The binder covered a patch of β-strands and loops on a TfoX family protein from Sphingobacterium. A methionine-rich loop and several aromatic side chains made much of this surface hydrophobic, while a histidine, serines and an asparagine offered hydrogen bonds.

Target sequence, possibly one domain of the protein: MAYNNELVNRVRERLSLEDNMEVEEKKMFSGLSFLVNGKMCINISHDNLMCRYNAELEDEVSGKKGFLPMMMKGKQLKGYCYVEPSGFQKSDDFEYWIKTCLDYNPSAKASKKKM

Starting binder, a nanobody (VHH): QVQLVESGGGLVQPGGSLRLSCAASGSTDGINEMGWYRQAPGEQRESVASMFYSGRAYYADSVKGRFTISRDNAKNTVALQMNSLKPEDTAVYYCHAEADEDEGFPDYWGQGTQVTVSS

Predicted complex (target, then binder):
């Protein structure tokens, strides 16, 4: 398994407190994704969170402890990041990332295409 | 579309070594994570080792200290050096890549290469 089950349980429990959301979990080869209202919101990859965020917040989120940019051919994919465990050990930090992802989710595009 | 071609599998005695290699071709600019999974008969496919484009590596507990993943981003290749092989490492090994394609993040798989550890 390429994802931490304890972290998955933590995110599941936190999302269960939200009202009026349709949450689906999908196992992926690199992790486990939480789809909120049909759109990928948060993924767990290894011991990290993988977060979708409003790219306009780049300066704020890139300065947070545990932020790890998603890199491809020497370029960052803005709007996606990993957060290493140091960035969510404290409950306030964990809440920050959950809220950041949930705040972006209504604006997110459905990112999966059926193949 | 990304195509993955593995090589380096084979038969080896316990305690031996093998080096697997995988080359990606096609639309490779969006590749984020490359790595190796394995599947023994009757078992679920499991992650063995992987590496982000940035060089951050992850290993299954069962292979830590024995296997080393490496990646050449210029050639879009990933390799797995497997040392101190055990019968429990016998499986088909699959190269894996995850790529961003219009934020879909499709997974790509090689056809697999057999690794057999037997006396």
């Amino acid at each position: 398994m390429a994802y931490n089950n304890e972290l998955v349980n933590r995110v599941r429990e936190r999302l269960s407190l939200e009202d009026n959301m349709e949450v689906e979990e999908k196992k992926m080869f690199s992790g486990l994704s939480f789809l909120v209202n049909g759109k990928m919101c948060i993924n767990i990859s290894h011991d990290n969170l993988m977060c979708r965020y409003n790219a306009e917040l780049e300066d704020e989120v890139s300065g947070k402890k545990g932020f790890l940019p998603m890199m491809m051919k020497g370029k960052q994919l803005k709007g996606y990041c990993y957060v290493e465990p140091s960035g969510f050990q404290k409950s306030d930090d964990f809440e920050y990332w959950i809220k950041t992802c949930l705040d972006y989710n209504p604006s997110a595009k459905a990112s999966k295409k059926k193949m | 579309q990304v195509q993955l071609v593995e090589s380096g599998g084979g038969l080896v005695q316990p305690g031996g070594s093998l080096r697997l290699s995988c080359a990606a071709s096609g639309s490779t600019d969006g590749i984020n994570e490359m790595g190796w999974y394995r599947q023994a008969p009757g078992e679920q496919r499991e992650s063995v080792a992987s590496m982000f484009y940035s060089g951050r590596a992850y290993y299954a507990d069962s292979v830590k200290g024995r296997f080393t993943i490496s990646r050449d981003n210029a050639k879009n290749t990933v390799a797995l050096q497997m040392n101190s092989l055990k019968p429990e490492d016998t499986a088909v090994y699959y190269c894996h890549a995850e790529a961003d394609e219009d934020e879909g993040f499709p997974d790509y798989w090689g056809q697999g290469t057999q690794v057999t550890v037997s006396s």

All structures were modelled, and every effect on binding described here came from a calculation rather than an experiment. Numbering runs sequentially along each chain, not by an antibody scheme, and residues belong to the binder unless assigned to the target. All three binding loops, CDR1 to CDR3, touched the target. Each variant was made from and compared with the reference, the best design up to that point.

## Variant 1: G30N, S54F

Pairing G30N in CDR1 with S54F in CDR2 was predicted to impair binding severely. Gly30 had only grazed target Met72, and Ser54 target Met71. The larger side chains may have crowded this loop, but the variant could not be placed reliably on the target, so its contacts were unknown.

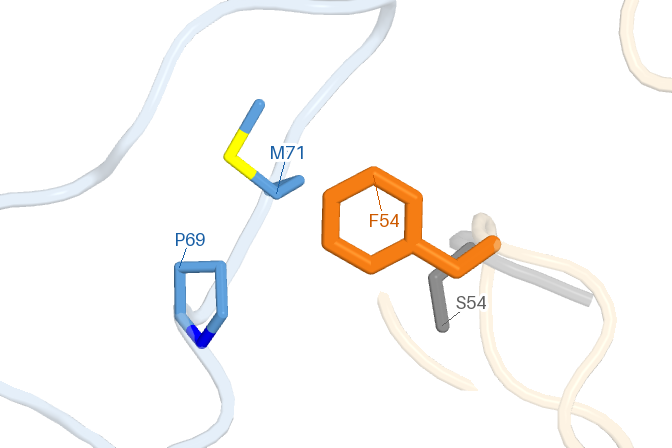
S54F beside target Pro69 and Met71, with the old side chain in gray, the new one in orange and target residues in blue. In every panel, a dashed line is a polar contact in that particular model; the description keeps to bonds found in a majority of the models.

## Variant 2: E33Y

The CDR1 mutation E33Y greatly impaired predicted binding. Glu33 had hydrogen-bonded to target His46, and with tyrosine no dependable complex emerged. A bulky, neutral ring was probably a poor substitute for a carboxylate at this polar site.

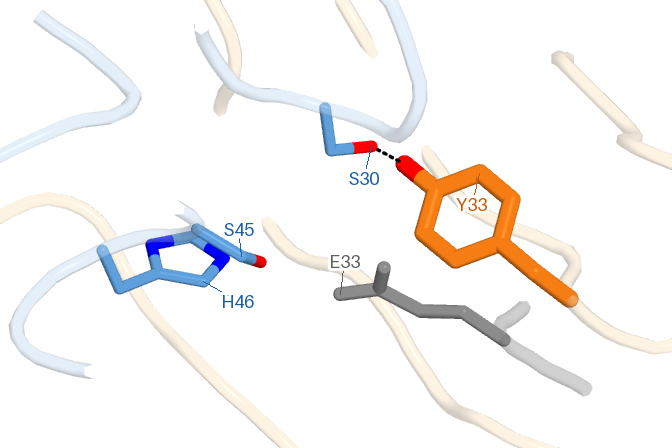
E33Y with target Ser30, Ser45 and His46.

## Variant 3: E98F

In CDR3, E98F was predicted to improve binding, and this variant became the reference. Glu98 had hydrogen-bonded to target Ser30, whereas Phe98 lay against target Phe29 and Ser30. Glu33 took over the bond to that serine, so the binder seemingly gained hydrophobic contact without leaving the hydroxyl unpaired. CDR1 also gained hydrogen bonds to the backbone of target Met71 and Lys73, although Tyr53 lost one to target Gly74.

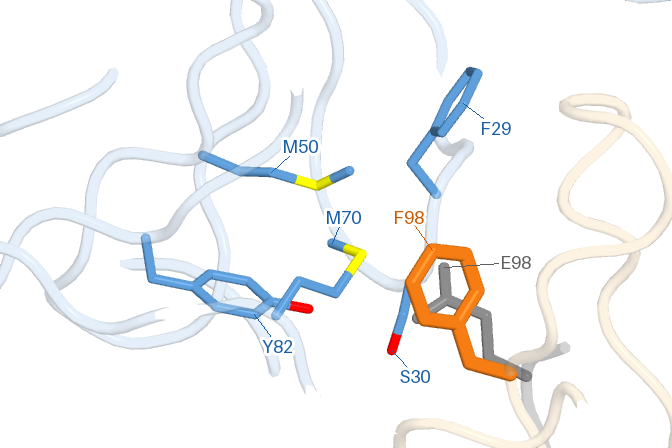
E98F among target Phe29, Ser30, Met50, Met70 and Tyr82.

## Variant 4: E33N

With E33N in CDR1, predicted binding was sharply impaired. Glu33 had bonded to both target Ser30 and His46, and the variant had no trustworthy placement. Asparagine is polar but shorter and uncharged. Together with the tyrosine result, this suggested a need for glutamate's reach, its charge or both.

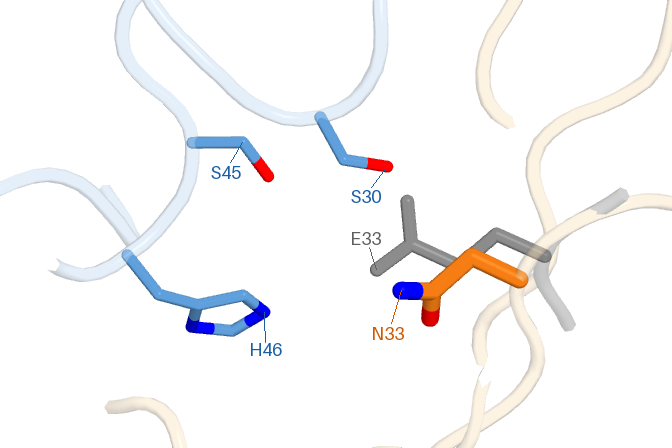
E33N near target Ser30, Ser45 and His46.

## Variant 5: D100N

D100N in CDR3 left predicted binding essentially unchanged and was not kept. Like aspartate, asparagine rested against target Met72 and Leu77, but the salt bridge to target Lys75 disappeared. Glu103 also lost its links to target Arg52 and Tyr80. These polar contacts apparently added little, as is common where water competes for them.

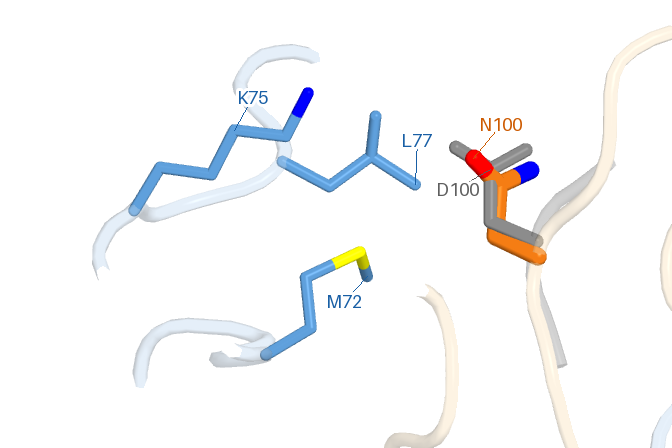
D100N with target Met72, Lys75 and Leu77.

## Variant 6: F98L

The CDR3 mutation F98L made little difference to predicted binding, so Phe98 stayed. Leucine lost the ring's contact with target Phe29 and only brushed target Ser30. The earlier gain at this position may therefore have owed more to replacing a charge with a hydrophobic group than to the ring itself.

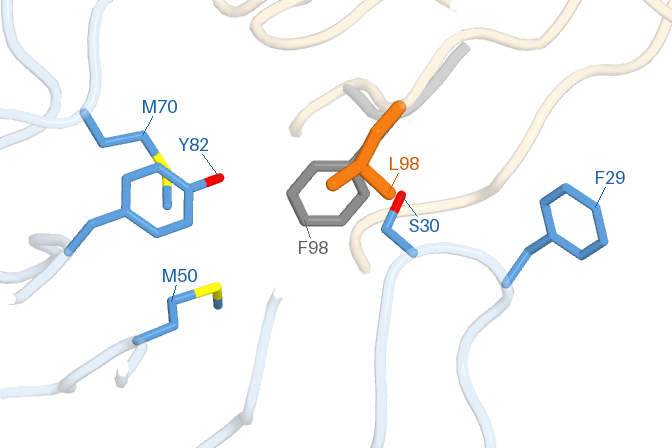
F98L with target Phe29, Ser30, Met50 and Met70.

## Variant 7: G30L, S50N, F105Y

One mutation in each CDR, G30L, S50N and F105Y, together impaired predicted binding heavily. Gly30 had lightly touched target Met72, Ser50 had hydrogen-bonded to target His46, and Phe105 had nestled among target Phe29, Met70, Leu77 and Tyr80. Burying a hydroxyl in that hydrophobic cluster could be costly, but without a reliable structure the cause remained open.

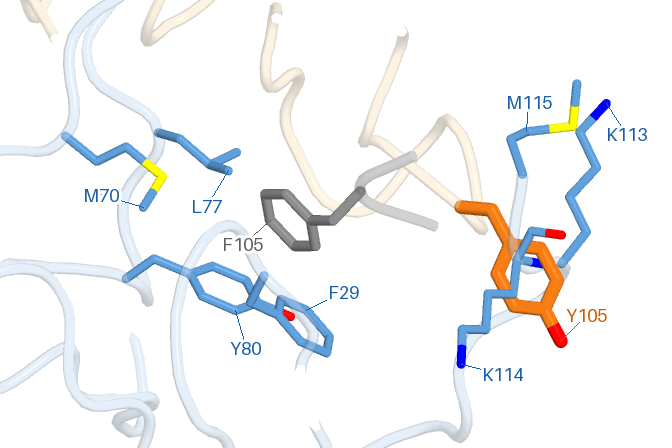
F105Y, with the variant superimposed on the reference pose, near target Phe29, Met70, Leu77 and Tyr80.

## Variant 8: R56W, D102E

R56W in CDR2 plus D102E in CDR3 was predicted to impair binding greatly. Arg56 had formed a salt bridge with target Glu84, while Asp102 had no lasting partner. Exchanging that positive charge for a large ring seemed the likelier cause, although the mutations were not separated and the new contacts were uncertain.

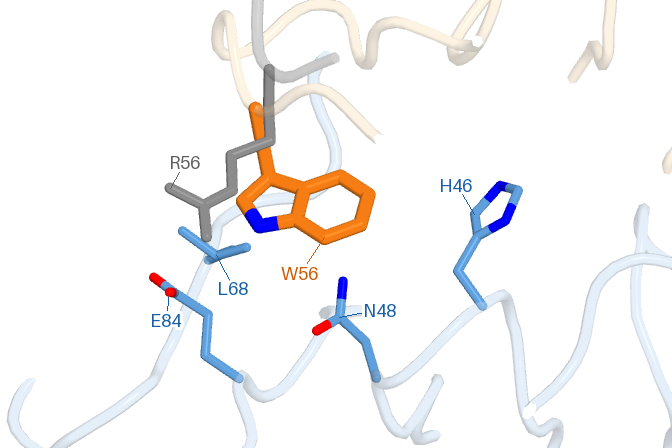
R56W beside target His46, Asn48, Leu68 and Glu84.

## Variant 9: N32D, Y53S

Predicted binding was badly impaired by N32D in CDR1 with Y53S in CDR2. Asn32 had touched target Met70 and hydrogen-bonded to target Tyr82 and the backbone of target Met71. Tyr53 had lain along target Met71, Met72 and Lys73. No convincing complex resulted, perhaps because aspartate lacks the amide's hydrogen-bond donor and serine covers far less surface than tyrosine.

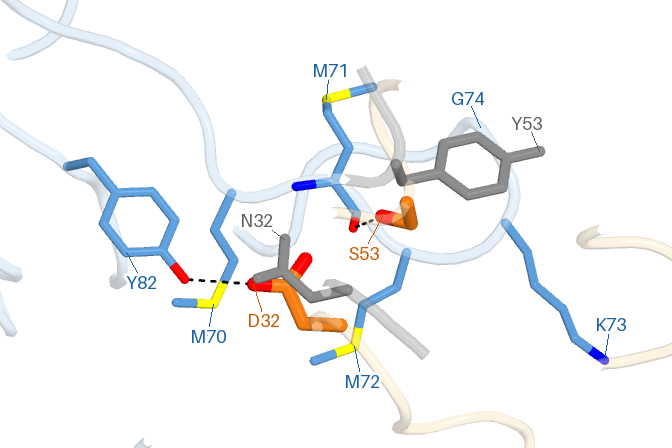
N32D and Y53S with target Met70 through Gly74 and target Tyr82.

## Variant 10: Y58R, P106L

Combining Y58R in CDR2 and P106L in CDR3 strongly impaired modelled binding. Arg58 kept tyrosine's contact with target His46 but not its hydrogen bond to target Asn48. Position 106 had no consistent contact before or after. Asp29, Glu33 and Ser50 each lost a hydrogen bond too, suggesting a disturbance that spread across the interface.

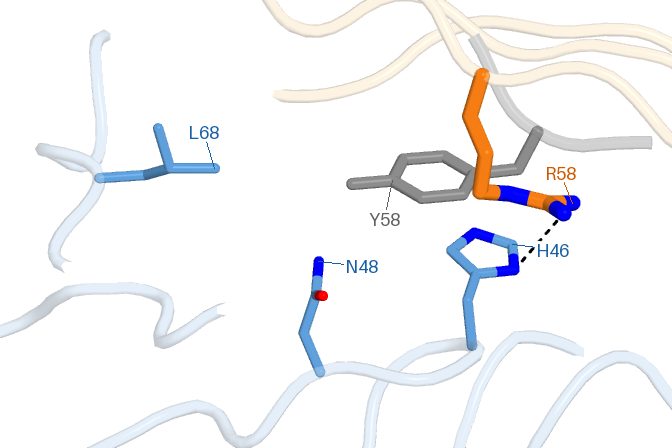
Y58R with target His46, Asn48 and Leu68.

## Variant 11: D29I

On its own, D29I in CDR1 was predicted to impair binding severely. Asp29 had held target Lys73 through a salt bridge and a hydrogen bond between their backbones, whereas isoleucine scarcely reached it. Tyr53 also lost contact with target Met72 and Lys73. The aspartate probably helped hold this target loop against the binder.

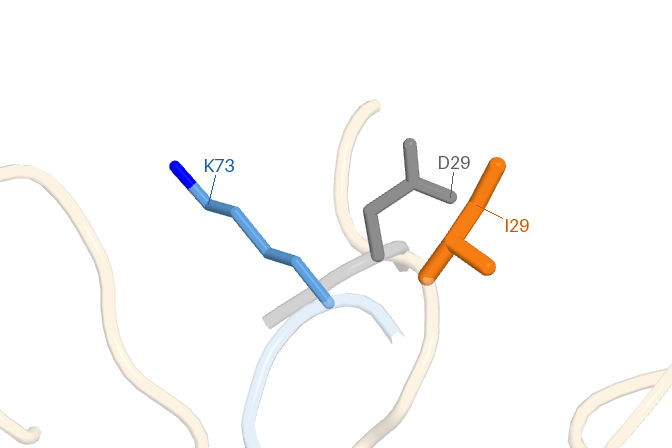
D29I next to target Lys73.

## Variant 12: N32I, Y58N, F105I

Spread across the three CDRs, N32I, Y58N and F105I greatly impaired predicted binding. Ile32 still touched target Met70, and Asn58 target His46, but the hydrogen bonds from these positions to target Met71, Tyr82 and Asn48 were gone. Ile105 retained target Phe29, Leu77 and Tyr80 while losing target Met70. Any of these losses could have contributed.

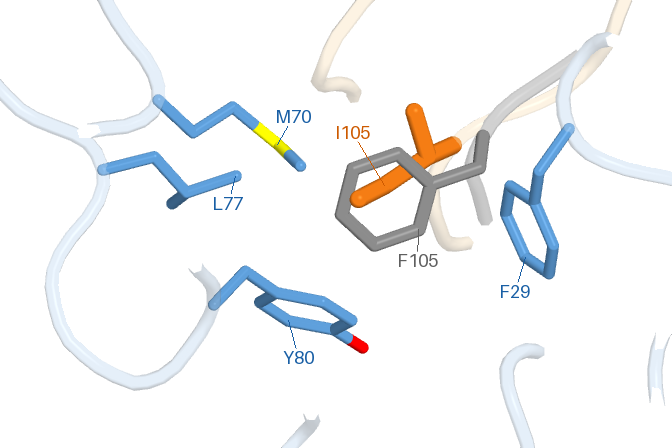
F105I among target Phe29, Met70, Leu77 and Tyr80.

## Variant 13: Y53W, F105I

Y53W in CDR2 with F105I in CDR3 was predicted to impair binding heavily. The original rings had covered target Met71 to Lys73 and the cluster around target Phe29, respectively. Enlarging one side chain and shrinking the other may have spoiled the fit, but the modelled complex was too uncertain to show how.

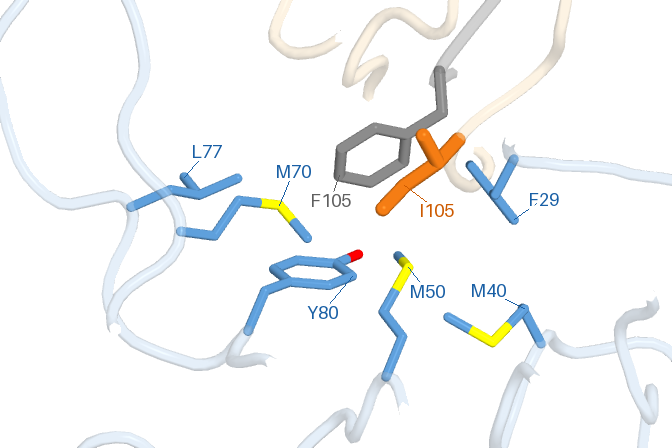
F105I with target Phe29, Met40, Met50, Met70, Leu77 and Tyr80.

## Variant 14: Y53F, F105I

Y53F and F105I, at the same two positions, sharply impaired predicted binding. The ring that had faced target Met71 to Lys73 lost only its hydroxyl, yet no reliable placement was found. Suspicion fell on F105I, shared with the two preceding variants, although it was never tested alone.

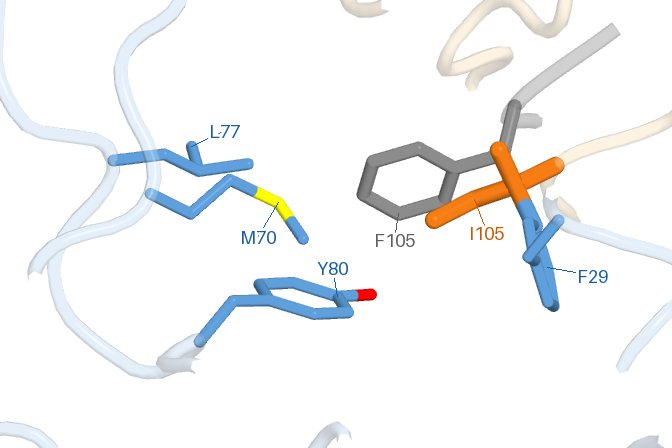
F105I near target Phe29, Met70, Leu77 and Tyr80.

## Variant 15: F52Y, S54I, G104L

F52Y and S54I in CDR2, with G104L in CDR3, improved predicted binding, and all three joined Phe98 in the reference. Tyr52 preserved phenylalanine's contacts with target Leu68 and Tyr82, touched target His46 and added hydrogen bonds to target Ser45 and Asn48. Ile54 settled against target Leu68 and Met71, where serine had made no lasting contact.

Gly104 had skimmed target Ser111 to Lys113, and Leu104 found no stable partner. The CDR2 pair thus offered the likelier explanation, matching a hydroxyl to polar groups and an aliphatic side chain to hydrophobic ones, though this variant could not apportion the gain.

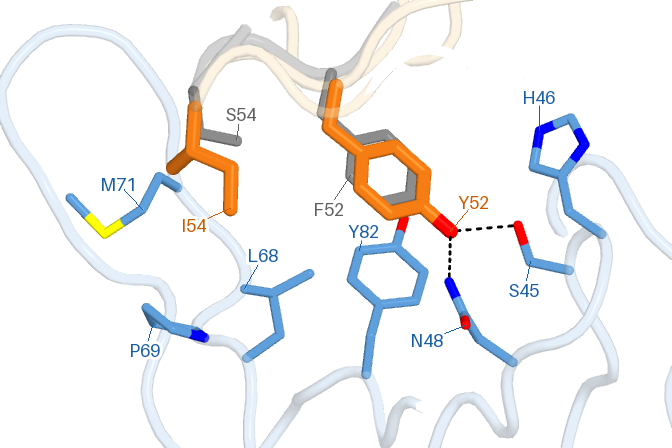
F52Y and S54I with target Ser45, His46, Asn48, Leu68, Met71 and Tyr82.

## Variant 16: N32F, D100G

Together, N32F in CDR1 and D100G in CDR3 were predicted to improve binding, and both were carried forward. Phe32 gave up asparagine's hydrogen bonds to target Met71 and Tyr82 and instead lay against target Met70, Met71, Met72 and Leu77. Asp100 had touched those last two residues, so its removal may have made room for the ring; glycine made no persistent contact.

Phe98 also reached target Met50 and Met70. Broader hydrophobic burial apparently outweighed the lost polar contacts, which included some made by Glu33 and Glu103.

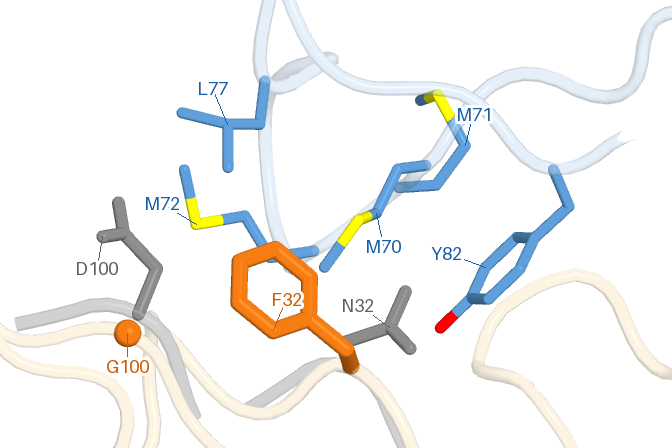
N32F and D100G beside target Met70, Met71, Met72, Leu77 and Tyr82.

## Variant 17: R56V, E103L, F105L

Predicted binding was impaired by R56V in CDR2 with E103L and F105L in CDR3. Val56 lost arginine's contact with target Leu68 and its salt bridge to target Glu84. Leu103 touched target Lys109 but could not pair with its charge as glutamate had. Leu105 kept target Phe29 and Tyr80 but lost target Leu77. Missing charge pairs and reduced packing were both plausible causes.

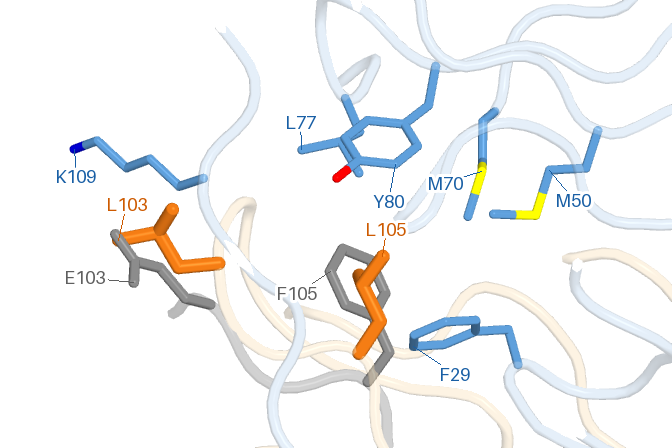
F105L and E103L with target Phe29, Leu77, Tyr80 and Lys109.

## Variant 18: Y52F, Y53L

The adjacent CDR2 mutations Y52F and Y53L were predicted to impair binding greatly. Phe52 kept the ring contacts but lost the hydrogen bonds to target Ser45 and Asn48. Leu53 still met target Met71 and Met72 but no longer target Lys73. This fitted a useful role for the Tyr52 hydroxyl, although losing the Tyr53 ring could have mattered as much.

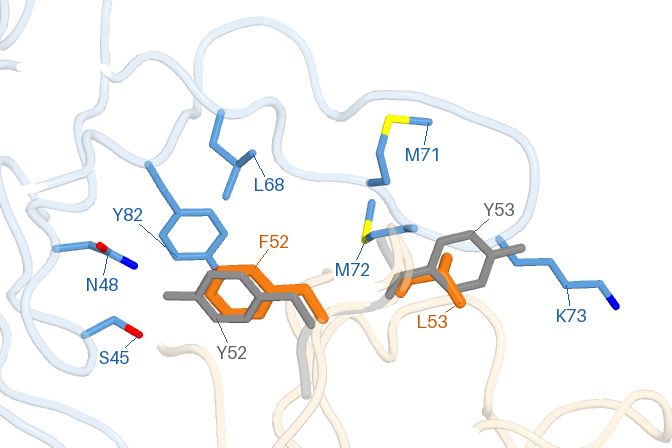
Y52F and Y53L near target Ser45, Asn48, Met71, Met72 and Lys73.

## Variant 19: F98Q, E103D, P106E

Within CDR3, F98Q, E103D and P106E jointly impaired predicted binding. Gln98 hydrogen-bonded to target Ser30 but gave up packing against target Phe29, Met50 and Met70. Asp103 formed a salt bridge with target Arg52 in place of target Lys109, and position 106 still lacked a regular partner. Phe32 and Phe105 also lost contacts, so a loosened hydrophobic cluster was a reasonable explanation.

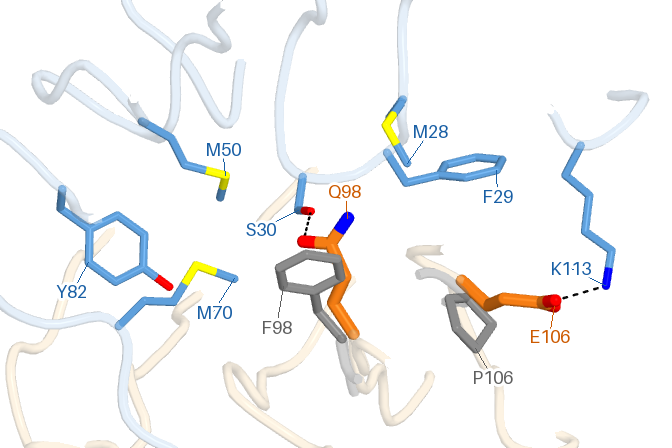
F98Q and P106E with target Phe29, Ser30, Met50, Met70 and Lys113.

## What the predictions favored

The best design was variant 16, carrying N32F, F52Y, S54I, E98F, D100G and G104L. Its predicted binding was greatly improved over the start, and its interface was modelled with confidence.

Final sequence: QVQLVESGGGLVQPGGSLRLSCAASGSTDGIFEMGWYRQAPGEQRESVASMYYIGRAYYADSVKGRFTISRDNAKNTVALQMNSLKPEDTAVYYCHAFAGEDELFPDYWGQGTQVTVSS

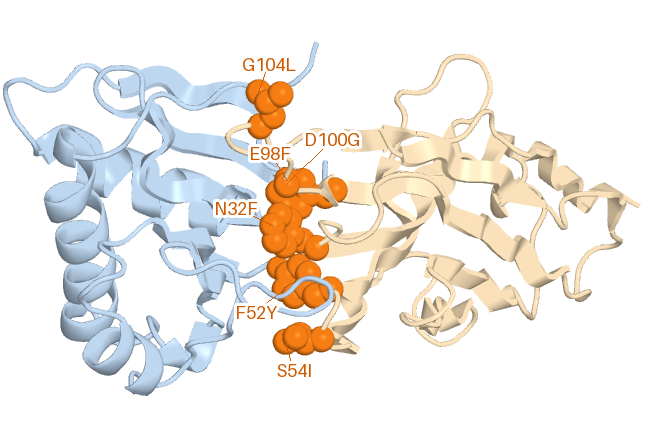
The whole final complex, with the target in pale blue, the binder in pale orange and side chains that differ from the start as orange spheres.

The predictions favored broad hydrophobic coverage. Phe32, Phe98 and Phe105 shared the surface around target Phe29, Met70 and Leu77, while Tyr53 and Ile54 covered target Leu68 and Met71 to Lys73. Leucine served about as well at position 98 when tried, and Phe32 was favored in combination with Gly100.

Polar positions called for specific partners: Asp29 for target Lys73, Glu33 and Ser50 for target His46, Tyr52 and Tyr58 around target Asn48, and Arg56 for target Glu84. The charge at position 100 appeared dispensable.

The clearest changes to avoid were the replacements of Asp29 and Glu33, each of which alone greatly impaired predicted binding. Every variant altering Gly30, Ser50, Tyr53, Arg56, Tyr58 or Phe105 also fared worse, though always alongside other mutations. Overall, the predictions favored extending hydrophobic contact while keeping the CDR1 carboxylates and the hydrogen bonds of CDR2's side chains to target Ser45, His46 and Asn48.